The target is RNA 2',3'-cyclic phosphodiesterase.

Target sequence: MRLFLALTPPLAFRQRLGALADRLQAELGGRRIPDTNLHLTLAFLGEQDSETSERLTAWLHNLEVFPSSLELDHLGQFTRPGIVWIGPQHPPDTLLELRAGLSRTLSSMGIAHQPHRHFMPHISLLRKVHSPVLQATHLPEGGLRWHYDQVHLVQSTLTSTGSHYLCLASSTLSRR

Starting binder: QEFDFDDDDEDDEEFDEEFEEFMFKIKDKLFDEYERQNGGFRLSFIEQFEVFDEYMNQEYGPNSKQYIRQFLRNQ

All structures and binding outcomes here are predictions from a computed model, and none has been measured.

Assuming the binder acquires Met23Val and Asp32Glu, the complex is predicted to be far less stable. In the binder's first helix, Met23 lies against target Phe78 and Met120, while Asp32 forms a salt bridge with target Arg117 and a hydrogen bond with His118. The mutant cannot be placed reliably, so its contacts are unknown. Valine's shorter reach and poorer fit in helices may matter, but either substitution could be responsible.

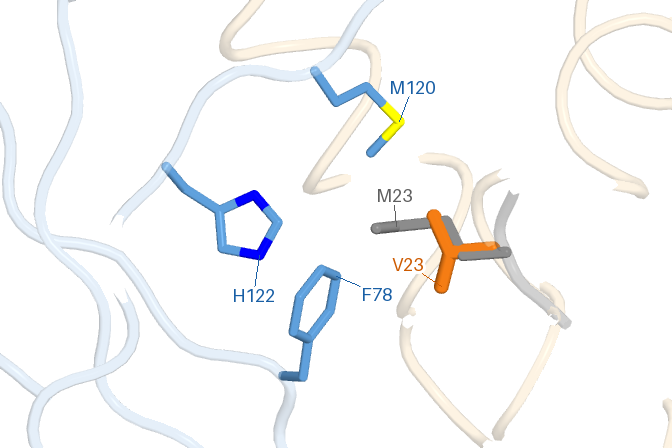
Met23Val beside target Phe78, Met120 and His122, with the old side chain gray, the new one orange and target residues blue. The close-ups each come from a single predicted structure, whose polar contacts are dashed; the text goes by what most predictions agree on, which may be fewer bonds.

Phe24Val with Lys27Trp lowers predicted affinity relative to the starting design. Val24 keeps target Phe44 but trades His116 for Met120. Trp27 still rests on target His118 and Met120 and removes a positive charge near Arg99, but lacks lysine's hydrogen bond to the His118 backbone. The losses apparently outweigh any relief of repulsion.

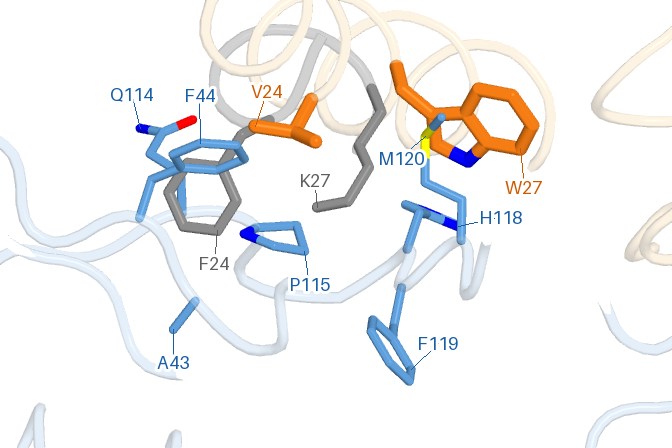
Phe24Val and Lys27Trp near target Phe44, His118 and Met120.

The mutant carrying Phe45Pro and Asn57Asp is predicted to fall far short of the starting design. In the second helix, Phe45 nestles among target Pro88, Pro91, Met120 and Pro121, whereas Asn57 only grazes Thr79 and Arg80. No dependable binding mode emerges. Proline is the likelier culprit, since it removes a well-packed ring and restricts the backbone.

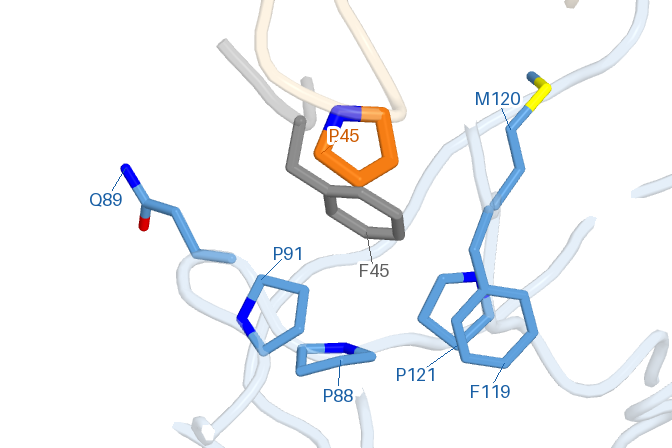
Phe45Pro laid onto the earlier pose, among target Pro88, Pro91, Met120 and Pro121.

Once Glu17Tyr and Glu20His are introduced, binding is expected to decrease sharply. These first-helix glutamates hydrogen-bond to the target, Glu17 to Ser156 and Ser163, and Glu20 to His122 and Ser124. Tyr17 instead leans on target Phe44, His20 finds no lasting partner, and the binder shifts. One or both sets of hydrogen bonds may help hold the helix in register.

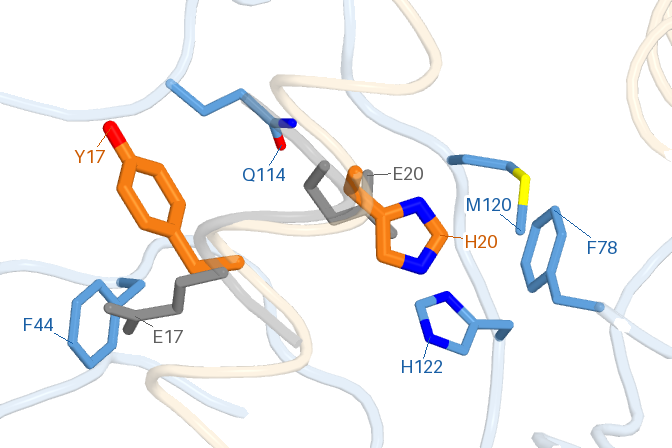
Glu17Tyr and Glu20His near target Phe44 and His122, with the old binder laid onto the new pose.

With Asp28Ser and Asp32Thr, the modelled complex becomes less stable. Asp28 hydrogen-bonds to the backbone of target Arg117 and His118, and Asp32, a helical turn later, engages their side chains. Serine and threonine only brush this loop. Binder Glu35 picks up a salt bridge to Arg117, but that seems too little to replace the two carboxylates.

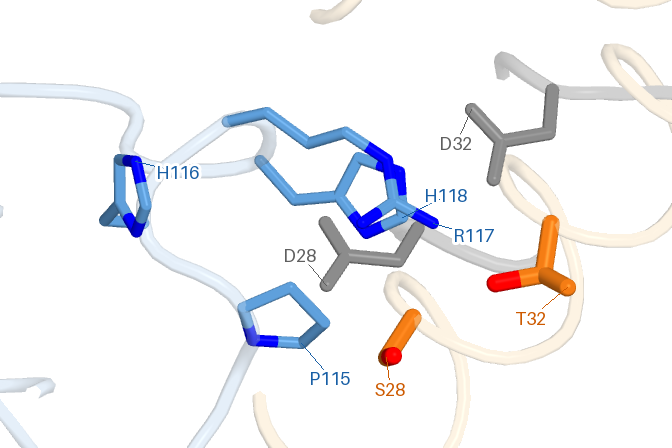
Asp28Ser and Asp32Thr beside the target loop from Pro115 to His118.

Glu14Ile with Lys27Thr leaves predicted affinity about unchanged, so the starting design stays. Ile14 touches target Leu158 just as glutamate does. Thr27 keeps target Met120, giving up both the His118 contacts and the like charge near Arg99, changes that may offset each other.

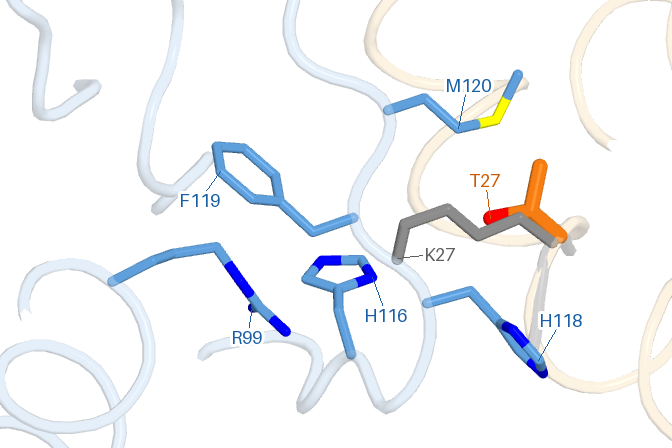
Lys27Thr near target Arg99, His118 and Met120.

The Phe45Val and Gln48Lys mutant is computed to underperform the starting design by a wide margin. It has no trustworthy placement on the target. Valine presumably cannot cover the proline-rich patch as Phe45 does, and lysine replaces a hydrogen-bond partner of target His118 with a positive charge beside an already basic loop.

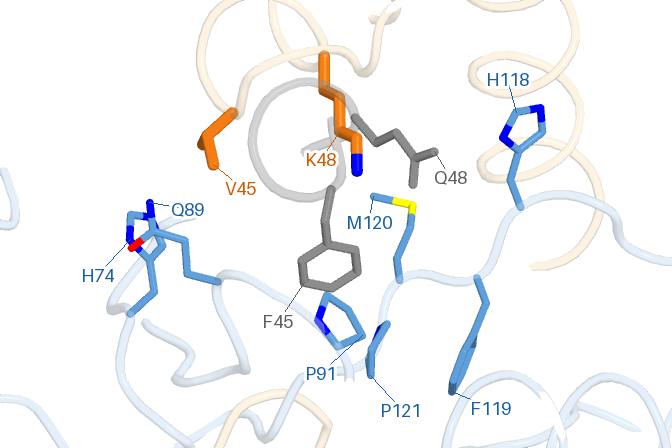
Phe45Val and Gln48Lys laid onto the earlier pose, near target Pro91, His118 and Pro121.

When Glu10Trp and Phe49Tyr are combined, predicted binding drops steeply. Position 10 loses its backbone hydrogen bond to target Lys128. Phe49, in the second helix, sits against target Phe78, Trp85, Met120 and His122; tyrosine loses His122 but hydrogen-bonds to the backbone of Met120 and Pro121. Fitting a hydroxyl into this largely nonpolar site may cost more than those bonds return, though binder Glu13 also loses its salt bridge to target Arg127.

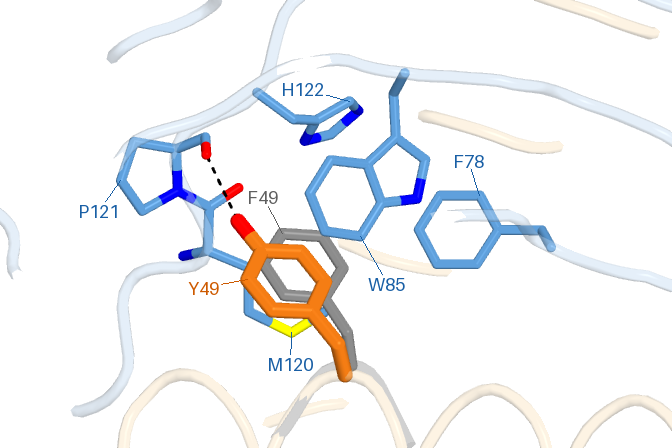
Phe49Tyr among target Phe78, Trp85, Met120, Pro121 and His122.

If the binder takes on Phe24Asp and Lys27Ala, the complex is predicted to be more stable. Asp24 stays against target Phe44 and adds a salt bridge to Arg99, while Ala27 removes the positive charge near that arginine and scarcely reaches His118. Better charge matching is the likely explanation. Earlier mutants lacking Lys27 bring no gain, which points to the aspartate or the combination. Both substitutions are carried forward.

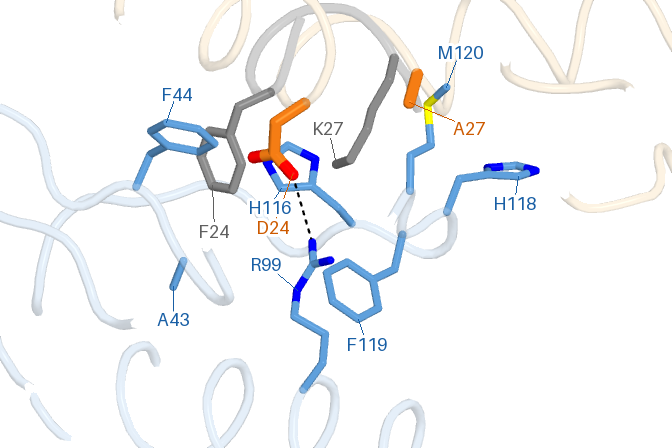
Phe24Asp and Lys27Ala near target Phe44, Arg99 and His118.

Adding Glu18Trp and Asp28Glu to this new design lowers its predicted affinity. Position 18 has no steady target contact with either side chain. Glu28 rests on target Pro115 and loses aspartate's hydrogen bonds to Arg117 and His118. The charge is the same, so this loop seems sensitive to side-chain length.

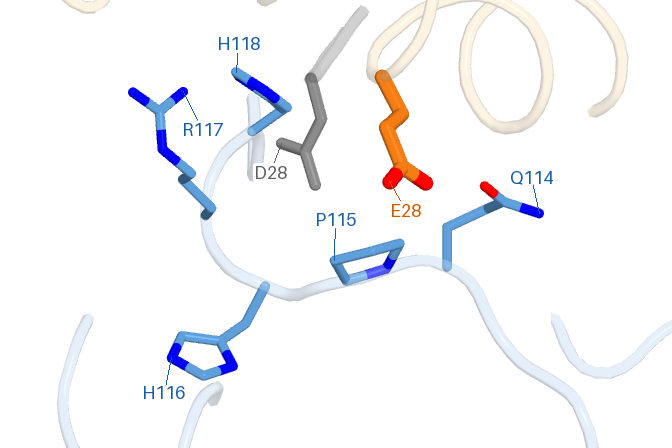
Asp28Glu beside target Pro115, His116, Arg117 and His118.

The Glu21Ala and Phe45Trp mutant is predicted to trail the best design so far. Ala21 largely withdraws from target Phe44. Trp45 keeps target Pro91 and reaches Leu96 and Phe119, but leaves Pro88, Gln89, Met120 and Pro121, as though the larger ring cannot use the same seat. The bridge from binder Asp24 to target Arg99 also disappears.

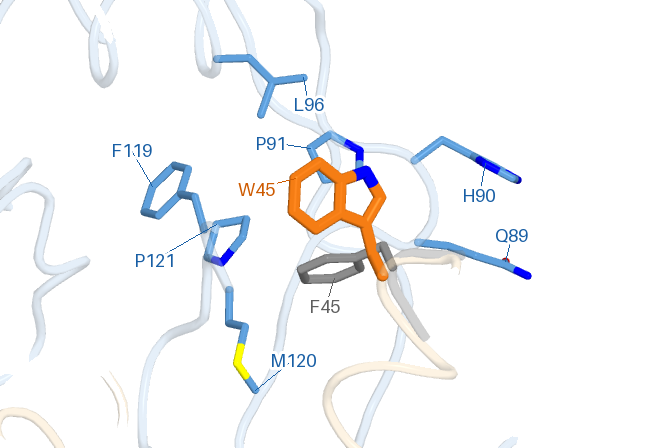
Phe45Trp among target Pro91, Leu96, Phe119 and Pro121.

Once Ile46Phe and Phe49Leu are in place, binding is expected to fall far below that of the best design so far. Phe46 retains isoleucine's partners, target His74 and Gln89. Leu49 keeps target Phe78 and Trp85 but loses Met120 and His122. Leucine probably underfills this site, although extra bulk at 46 could contribute.

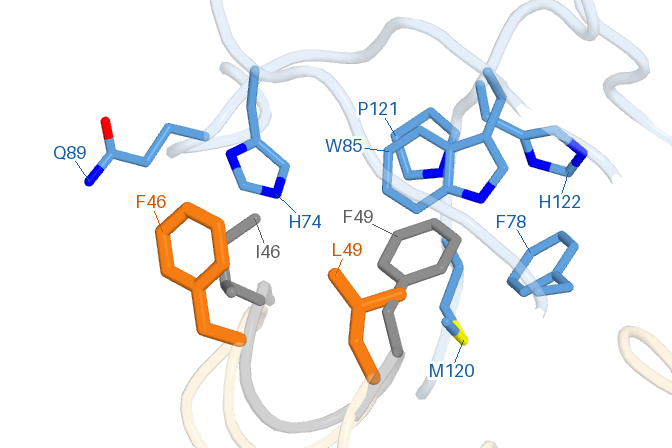
Ile46Phe and Phe49Leu near target His74, Phe78, Trp85 and Gln89.

Assuming Glu17Phe and Ser64Gln are added, the modelled complex is more stable. Glu17 here makes a salt bridge to target Arg2 and hydrogen bonds to Ser156, Ser163 and Tyr165. Phenylalanine instead spreads across the target's strands, touching Arg2, Phe4, Phe44, Ser156 and Tyr165, an aromatic-rich surface that plausibly suits a ring. In the third helix, Gln64 settles against target Arg80, which serine hardly reaches. Either change may help, and both are kept, although binder Asp24 loses its bridge to target Arg99. The earlier setback with Tyr17 may therefore reflect its hydroxyl or the accompanying Glu20His.

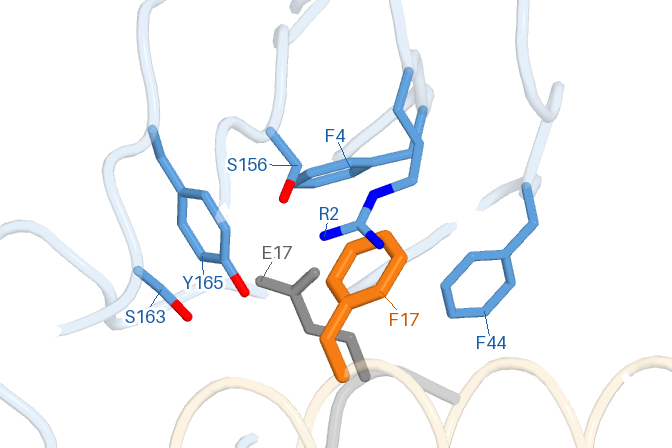
Glu17Phe among target Arg2, Phe4, Phe44, Ser156 and Tyr165.

Glu2Asp with Tyr60Ser keeps predicted affinity roughly where it is, and neither is retained. Binder position 2, in a loop, has no lasting target contact either way. Ser60, in the second helix, gains a hydrogen bond to target Arg80 where tyrosine has no steady partner. Competition from water may leave that bond worth little.

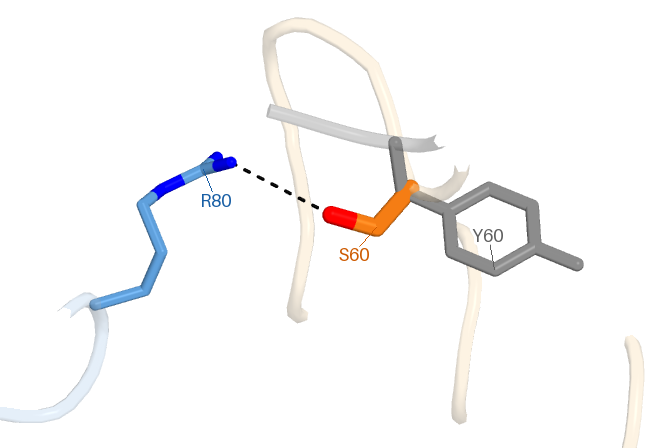
Tyr60Ser beside target Arg80.

The Arg42Ile and Phe45Val mutant is computed to underperform the best design so far. Binder loop position 42 engages the target in neither form, while Val45 keeps only target Pro91 from phenylalanine's patch. Lost packing at 45 is the simplest reading, and it agrees with the other replacements there.

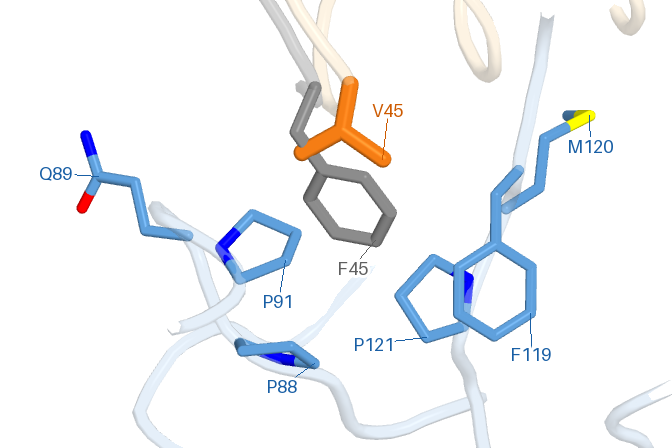
Phe45Val among target Pro88, Gln89, Pro91, Met120 and Pro121.

With Phe41Lys and Leu72Phe, binding is expected to stay about level with the best design so far, which is retained. Binder positions 41, in a loop, and 72, in the third helix, make no persistent target contact before or after, which probably explains the indifference.

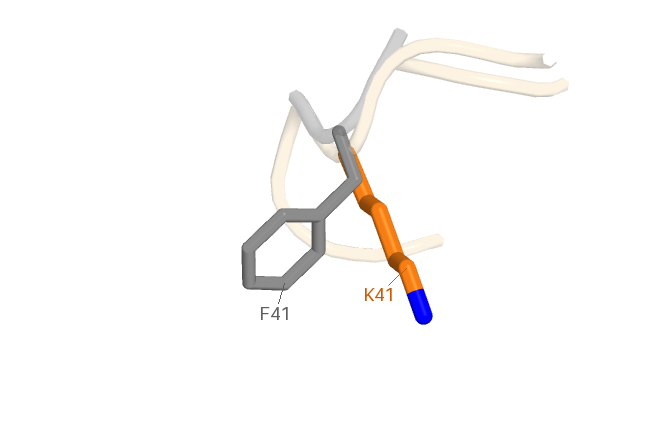
Phe41Lys, with no target residue close enough to be drawn.

The best design overall carries Glu17Phe, Phe24Asp, Lys27Ala and Ser64Gln. It is predicted to bind far better than the starting binder, and its interface is modelled with confidence.

Final binder: QEFDFDDDDEDDEEFDFEFEEFMDKIADKLFDEYERQNGGFRLSFIEQFEVFDEYMNQEYGPNQKQYIRQFLRNQ

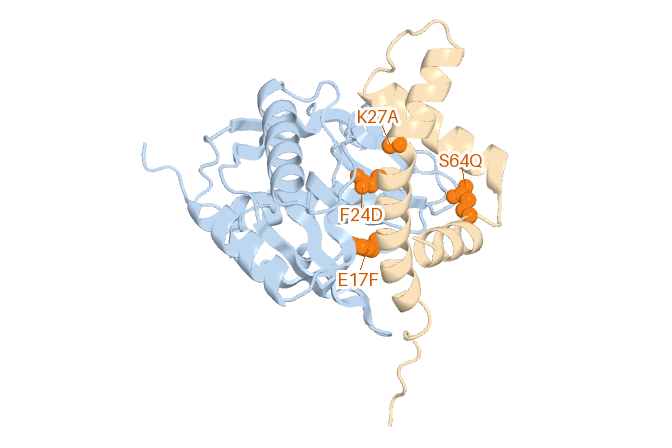
The whole final complex, with the target pale blue, the binder pale orange and side chains that differ from the start as orange spheres.

The predictions favor a binder with a closely fitted hydrophobic center and acidic flanks. Phe45 on the target's proline-rich patch and Phe49 against target Phe78, Trp85, Met120 and His122 appear to carry that center, supported by binder Met23. Every mutant altering these positions fares worse, though each also has a second substitution. Phenylalanine is favored at binder position 17 too, in company with Gln64 against target Arg80.

Along the first helix, the predictions favor keeping Glu20 for target His122 and Ser124, short aspartates at 28 and 32 for the target's Arg117 loop, and acids facing target Arg127. Near target Arg99, they prefer aspartate at 24 paired with a small neutral residue at 27. They argue against resizing the rings at 45 and 49, adding a hydroxyl at 49, or lengthening or neutralizing Asp28, and they show little to gain from the positions tried away from the interface.